# Tuning an antibody against a bacterial nucleotidyltransferase

The target is a nucleotidyltransferase from the Terrabacteria group, possibly a single domain of it, and the binder is an antibody Fv. All structures and outcomes here come from computation, and none from the bench.

Target sequence: MEEKQLRQILRALREELNTALGEECVENIILYGSRARGDARDDSDIDVLIVLRNNFKYGAMLKKTSRVVAKLSLENDVVISRAFATRQQYEQSKIPFLMNVRREGIAV

Starting design: VH: QVQLVQSGAEVKKPGSSVKVSCKASGGFINNFGISWVRQAPGQGLEWMGGIFLRFNRINYAQKFQGRVTITADESTSTAYMELSSLRSEDTAVYYCAREEFAEATLDFWGQGTLVTVSS VL: DIQMTQSPSSLSASVGDRVTITCRASQSNIEEFNWYQQKPGKAPKLLIYAASSLQSGVPSRFSGSGSGTDFTLTISSLQPEDFATYYCQQHWSGHYTFGQGTKVEIK

Backbone model:
């Protein structure tokens, strides 16, 4: 996947998530996984961490974002995989997953 | 938040080279692009080139192709710009700046490094 | 490389004036377009991204418009802190180009 195509997909994701959730809700979106590390295959997922300003219920956030993720996945013939964290969790958590996202992730 | 701290001012003779460093903190240098932009006294901004390690991309402005070398060291989270065959018109402040991925903005800038080329 | 031409190179204006700066790209294939403000002795500051979106913390008197090759920055009511030099910037395929700058001076 070319850098331009990845940028276009992630820009669309950020725009549509801000619309669906409100701009005051989304602090940042972080690309991680093989596409951030530079070892992705053409069929690799686009893995994103959605960093939220405030506390949230995980199941509710999955439900609120499902239409945007499904739409962009279908339109671009990709699989977009999403995870969520608060700003505090992303910045301070010692959970290995979040530590890896901080180390390897690309801020969108 | 990312911070970019550059090496100190330098005075160079014509014909020599200069290597300016840009250390990233609050992030890893390989996770965003770094551009180099210079500004001669009283003049405008001039993009020199940039590096984005995750995409294996190094690009140079046509004007500097052949004289500029941009590198980065992941282990020290530091980018470098080396300009060779210095002339007096290369006297300028040299900035590094983070390339924001989604909109290709230059959204965080280093403090600048003054390079003076005098005979 | 894509050339960016700003107009005017400089202008004089009074507080409260409406100021318009234009920028023209030499090619229509630019991918991103941004505006910066620079005050003496400081690094440039991002004002507008994506041609028309305000960066966080930028006052609403700043606006941007345009597409293709023609872009405009407008300051609806000039304030004392707006006397600065303004730069447009394009990005295409990993290459950046700035306009030559527009200096906005007090009349």
């Amino acid at each position: 996947m070319e850098e331009k195509q990845l940028r276009q997909i992630l820009r669309a994701l950020r725009e549509e998530l801000n619309t669906a959730l409100g701009e005051e809700c989304v602090e940042n979106i972080i690309l991680y996984g093989s596409r951030a590390r530079g070892d992705a295959r053409d069929d690799s997922d686009i893995d994103v961490l959605i960093v939220l300003r405030n506390n949230f219920k995980y199941g509710a956030m999955l439900k609120k974002t499902s239409r945007v993720v499904a739409k962009l996945s279908l339109e671009n013939d990709v699989v977009i995989s999403r995870a969520f964290a608060t700003r505090q969790q992303y910045e301070q958590s010692k959970i290995p997953f979040l530590m890896n996202v901080r180390r390897e992730g690309i801020a969108v | 938040q990312v911070q970019l701290v550059q090496s100190g001012a330098e005075v160079k003779k014509p014909g020599s080279s200069v290597k300016v460093s840009c250390k990233a903190s609050g992030g890893f240098i390989n996770n965003f692009g770094i551009s180099w932009v210079r500004q001669a006294p009283g003049q405008g901004l001039e993009w020199m080139g940039g590096i984005f390690l995750r995409f294996n991309r190094i690009n140079y402005a046509q004007k500097f192709q052949g004289r500029v070398t941009i590198t980065a060291d992941e282990s020290t989270s530091t980018a470098y710009m080396e300009l060779s065959s210095l002339r007096s018109e290369d006297t300028a402040v040299y900035y590094c700046a983070r390339e924001e991925f989604a909109e290709a903005t230059l959204d965080f800038w280093g403090q600048g490094t003054l390079v003076t080329v005098s005979s | 490389d894509i050339q960016m031409t700003q107009s005017p190179s400089s202008l004089s204006a009074s507080v409260g004036d409406r100021v318009t700066i234009t920028c023209r790209a030499s090619q229509s294939n630019i991918e991103e377009f941004n505006w910066y403000q620079q005050k003496p002795g400081k690094a440039p500051k991002l004002l507008i991204y994506a041609a028309s979106s305000l960066q966080s913390g930028v006052p609403s008197r700043f606006s941007g418009s345009g597409s293709g090759t023609d872009f405009t920055l407008t300051i609806s009511s000039l304030q004392p802190e707006d006397f600065a030099t303004y730069y447009c910037q394009q990005h295409w395929s990993g290459h950046y180009t700035f306009g030559q700058g527009t200096k906005v001076e007090i009349k």

Numbering runs sequentially along each chain, without an antibody scheme. The starting design spans the target's first helix and its C-terminal tail. Heavy-chain F101, in CDR-H3, lies between them, against target E3, L6, R7, L10 and I106. Heavy-chain F52 and F55 also touch I106, while heavy-chain N31 hydrogen-bonds to the tail's backbone. Acidic residues from both antibody chains pair with target K4, R11 and R14, and heavy-chain R57 with target E3.

Each step alters the parent, meaning the best design so far, and is compared with it.

## 1. Light-chain E32->W

This CDR-L1 change is predicted to weaken binding sharply. The glutamate forms a salt bridge with target R11, whereas the tryptophan variant has no reliable pose. A bulky, neutral ring probably suits this positive patch poorly. The parent stays.

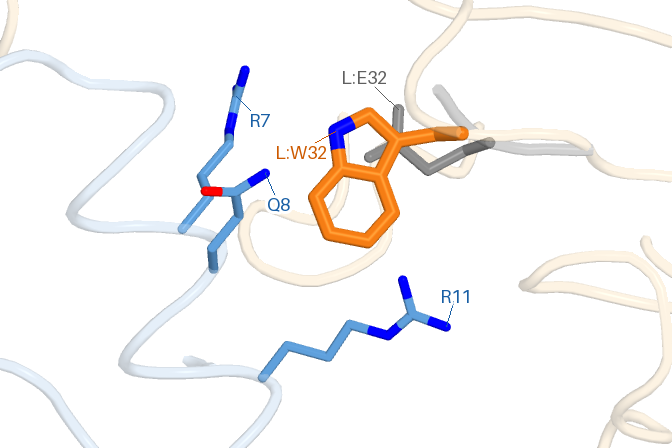
Light-chain E32->W near target R7, Q8 and R11, with the old side chain gray, the new one orange and target residues blue. Here and below, any dashes link polar atoms that lie close in one sampled model; the text follows the consensus of the predictions, so the two can differ.

## 2. Heavy-chain F28->S and E103->G

The pair is predicted to strengthen binding. In CDR-H1, F28 rests on target R102 and R103, but serine makes no lasting contact. In CDR-H3, glycine gives up the glutamate's salt bridges to target R11 and R14.

Meanwhile, heavy-chain N30 and N31 find new hydrogen bonds to the tail's backbone. Better seating there may outweigh the losses, though neither change can be credited alone. Both carry forward.

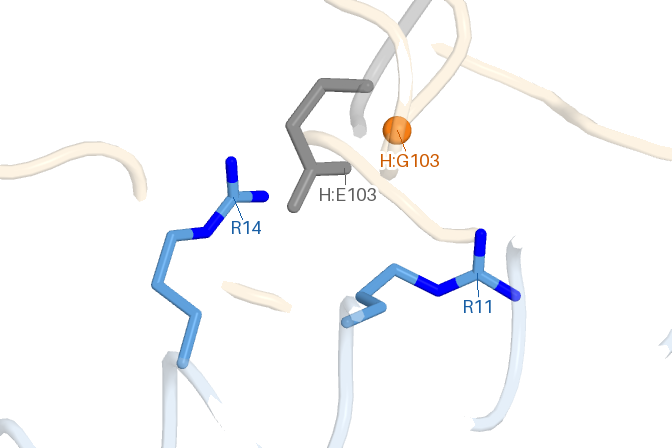
Heavy-chain E103->G beside target R11 and R14.

## 3. Heavy-chain F101->W and light-chain A50->M

This variant is predicted to bind far more weakly, and its placement is uncertain. F101 sits between helix and tail, and A50, in CDR-L2, touches target R11. Both replacements are larger, so either could crowd the interface. Neither is kept.

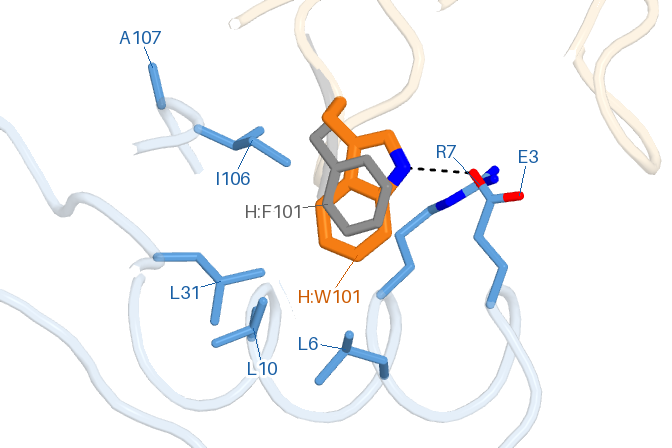
Heavy-chain F101->W among target E3, L6, R7, L10 and I106.

## 4. Heavy-chain F55->Y and R98->W, light-chain S53->T

Together these are predicted to destabilize the complex severely. In the parent, F55 of CDR-H2 contacts target I106, while R98 and S53 only graze target A107 and E15, respectively. No dependable pose emerges to show whether a new hydroxyl or added bulk is responsible. The parent stands.

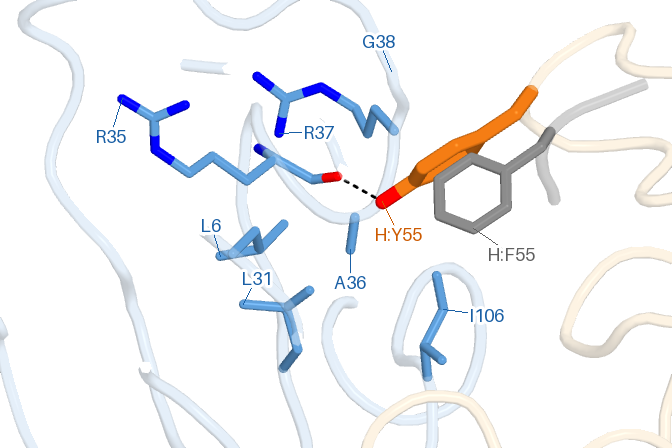
Heavy-chain F55->Y near target L6, R35, A36 and I106.

## 5. Heavy-chain R54->Y and F101->Y

Introducing both tyrosines is predicted to weaken binding greatly. R54, in CDR-H2, loses a positive charge that lies against target E104. F101 gains a hydroxyl near target L6, L10 and I106, where it may lack a partner. With no trustworthy pose, both explanations remain guesses, and both changes are dropped.

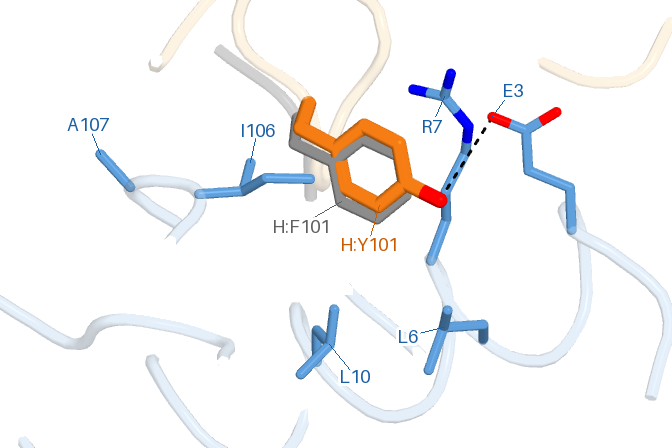
Heavy-chain F101->Y with target L6, R7, L10 and I106.

## 6. Heavy-chain E100->N

This CDR-H3 change is predicted to stabilize the complex. Glutamate's salt bridge with target R14 disappears, and asparagine only brushes R7, R14, A107 and V108. The contacts don't readily explain the gain, although a neutral amide may be cheaper to tuck beside the nonpolar A107 and V108. N100 joins the parent.

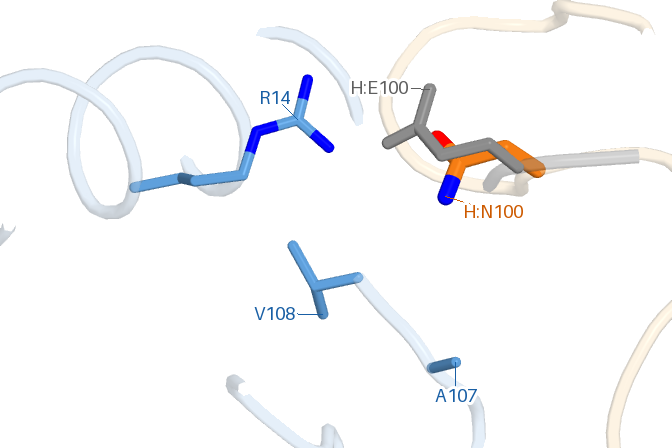
Heavy-chain E100->N near target R14, A107 and V108.

## 7. Heavy-chain F101->W and A102->V, light-chain S53->R

The trio is predicted to bind much more weakly. Tryptophan adds a hydrogen bond to target E3 but loses phenylalanine's contact with L10 and I106. Valine extends alanine's packing on target L10 and V108 to R11, and arginine turns a hydrogen bond with target E15 into a salt bridge.

The polar gains plausibly fail to repay the lost hydrophobic packing, though no single change is isolated. The parent is retained.

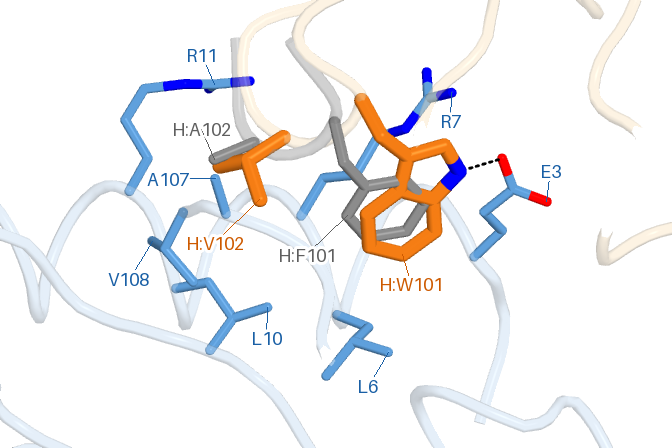
Heavy-chain F101->W and A102->V against target E3, L6, R7, L10, R11 and V108.

## 8. Heavy-chain R54->Y, A102->L and G103->E

These changes are predicted to weaken binding. R54 has a salt bridge and a backbone hydrogen bond with target E104, which tyrosine trades for the backbone of R35. Leucine reaches target R7 and R11, and glutamate regains its bridges to R11 and R14.

The pose shifts, however, pulling heavy-chain N31 off target G105 and heavy-chain F52 off I106. A looser hold on the tail may be the cost. Nothing carries forward.

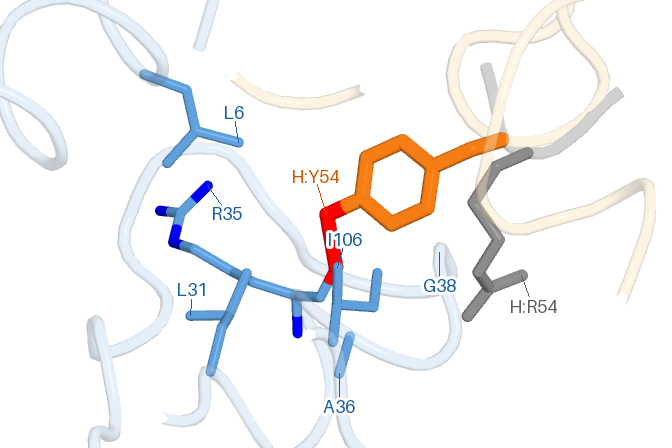
Heavy-chain R54->Y near target R35, G38 and I106, with the old binder laid onto the new pose.

## 9. Heavy-chain N31->S and F101->T

The complex is predicted to be strongly destabilized, with no clear pose. Serine may be too short for asparagine's hydrogen bonds to the backbone of target R103 and G105. Threonine is unlikely to fill the space that phenylalanine occupies. The parent holds.

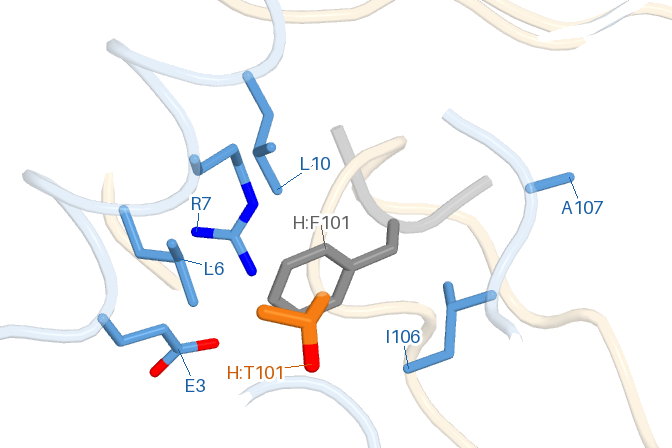
Heavy-chain F101->T beside target L6, R7, L10 and I106.

## 10. Heavy-chain N31->H, F52->Q and N100->Y

This combination is predicted to bind far more weakly, and it cannot be placed reliably. It replaces the amide that bonds to the tail, puts a polar group where F52 meets target I106, and adds a ring at the lightly engaged position 100. Any of these could contribute, and all are discarded.

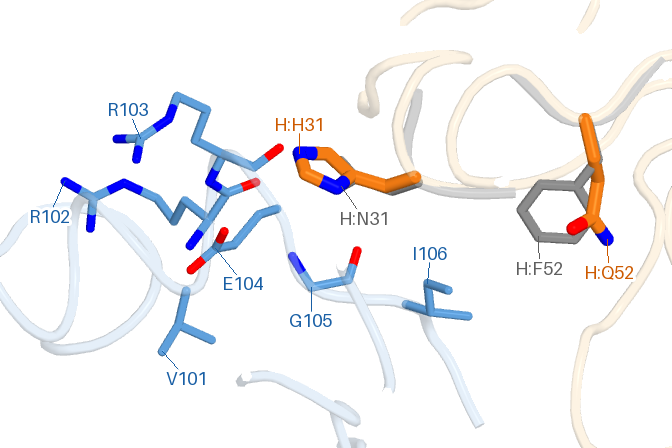
Heavy-chain N31->H and F52->Q along target V101 to I106, with the variant laid onto the earlier pose.

## 11. Heavy-chain F52->I and F101->W, light-chain E31->Q

A large loss of binding is predicted, again without a settled pose. Two rings touching target I106 change shape, and the acid beside target K4 becomes neutral. Every variant with W101 has fared badly, which casts suspicion on it, but it has always had company. The parent is unchanged.

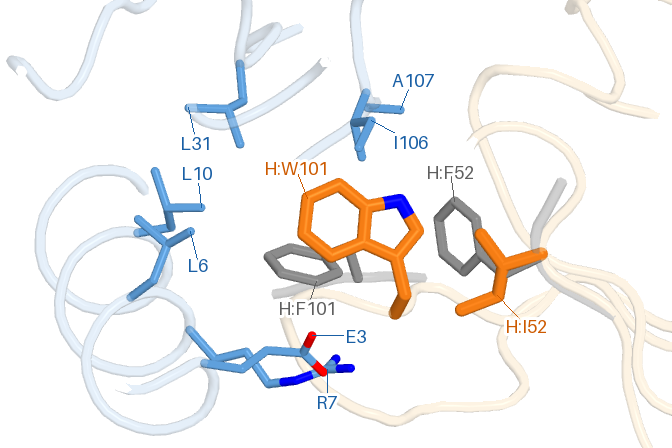
Heavy-chain F101->W and F52->I near target L6, L10 and I106, with the variant laid onto the earlier pose.

## 12. Heavy-chain N31->Q

This change is predicted to leave binding about the same. Asparagine bonds to the backbone of target R103 and G105. The longer glutamine instead reaches target Y90 and the backbone of R102, while its own backbone pairs with A107. It looks like an even trade, and the parent keeps N31.

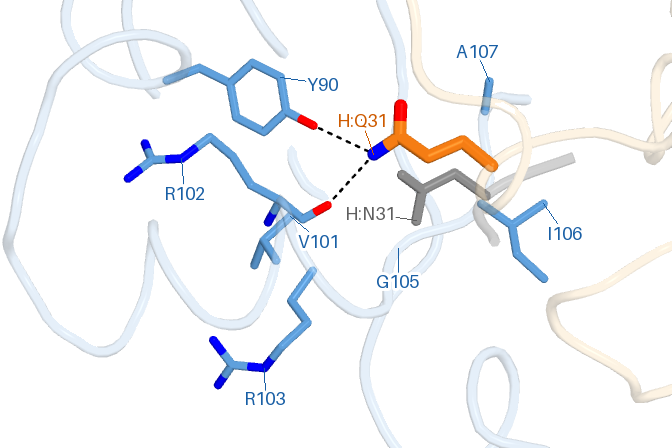
Heavy-chain N31->Q with target Y90, R102, R103, G105 and A107.

## 13. Heavy-chain R54->Y

On its own, this change is predicted to weaken binding substantially. Tyrosine turns toward target R35, A36 and R37, abandoning arginine's contacts with E104 and I106. Arginine's reach and charge probably help secure the tail, so it stays. The loss may also explain part of steps 5 and 8, although the latter's smaller drop shows that context matters.

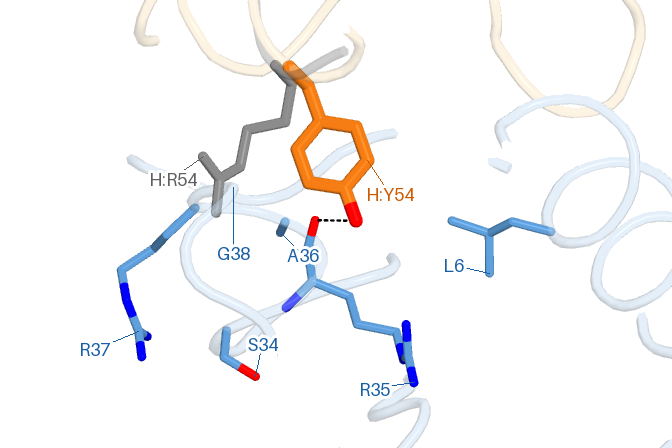
Heavy-chain R54->Y near target R35, A36 and R37, with the old binder laid onto the new pose.

## 14. Heavy-chain R98->Y and F101->L

The variant is predicted to bind more weakly. Position 98 only grazes target A107 either way. Leucine keeps target R7, L10 and I106 but misses E3 and L6, which heavy-chain F55 now touches. Leucine may be a partial stand-in for the ring, though the two changes can't be separated. Neither is adopted.

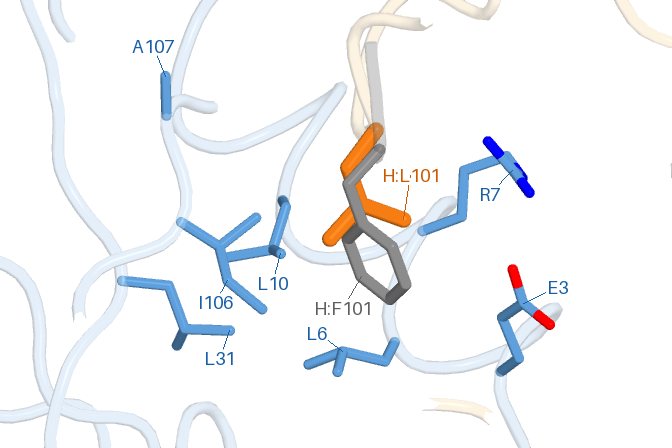
Heavy-chain F101->L among target E3, L6, R7, L10 and I106.

## 15. Heavy-chain A102->D and light-chain H91->E

The two acids are predicted to destabilize the complex drastically, leaving no credible pose. H91, in CDR-L3, scarcely reaches target R7, while A102 lies against target L10 and V108. Despite the nearby arginines, burying a carboxylate on those nonpolar residues is probably costly. The parent remains.

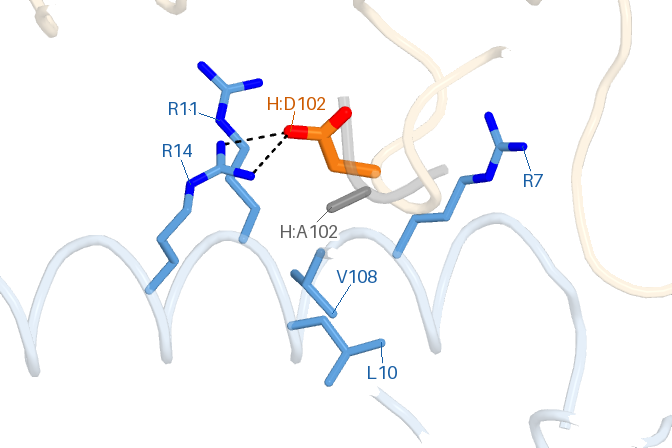
Heavy-chain A102->D near target L10, R11, R14 and V108.

## 16. Heavy-chain N31->Q, N56->G and G103->E

This set is predicted to bind more tightly. Glutamine again contacts target Y90, R102 and A107, and position 56 stays off the target before and after. Glutamate forms a salt bridge with target R14 that glycine cannot offer. Light-chain E31 and E32 also gain bridges to target R7.

Since Q31 alone makes little difference, the benefit may come from the restored acid, a more flexible CDR-H2, or the combination. All three are kept.

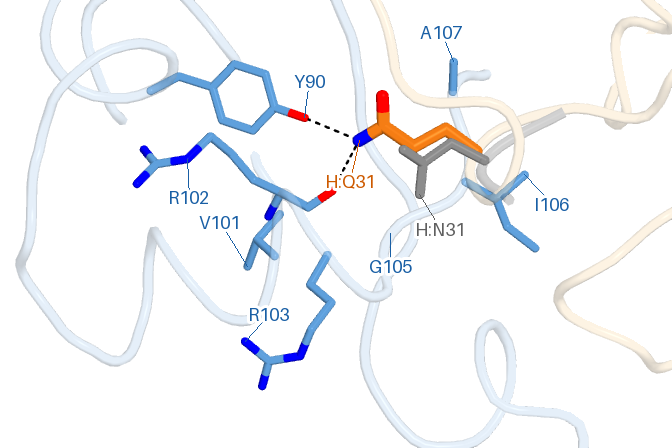
Heavy-chain N31->Q with target Y90, R102 and A107.

## What this target wants

The best design is that of step 16, carrying heavy-chain F28->S, N31->Q, N56->G and E100->N, with E103 restored. It is predicted to bind far more tightly than the start, in a confidently modelled pose.

Final design: VH: QVQLVQSGAEVKKPGSSVKVSCKASGGSINQFGISWVRQAPGQGLEWMGGIFLRFGRINYAQKFQGRVTITADESTSTAYMELSSLRSEDTAVYYCARENFAEATLDFWGQGTLVTVSS VL: DIQMTQSPSSLSASVGDRVTITCRASQSNIEEFNWYQQKPGKAPKLLIYAASSLQSGVPSRFSGSGSGTDFTLTISSLQPEDFATYYCQQHWSGHYTFGQGTKVEIK

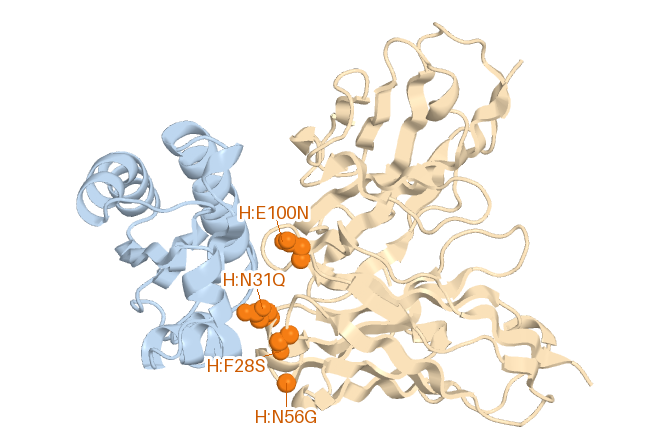
The final complex, with the target pale blue, the binder pale orange and side chains that differ from the start as orange spheres.

The predictions favor a hydrophobic center: phenylalanine at heavy-chain 101 against target L6, L10 and I106, supported by F52 and F55 on I106 and a small A102 on V108. Along the tail, they favor an amide at heavy-chain 31 and arginine at heavy-chain 54, both bonding to the target's backbone.

Around that center, the preferred design matches charges. Light-chain E31 and E32 and heavy-chain E103 meet target R7, R11 and R14, and heavy-chain R57 meets target E3. Extra salt bridges are no guarantee, since heavy-chain 100 does better as a neutral asparagine.

The clearest changes to avoid are light-chain E32->W and heavy-chain R54->Y, each strongly disfavored alone. Replacing heavy-chain F101 or F52, or enlarging or charging heavy-chain A102, also looks risky, though that evidence comes only from combined changes.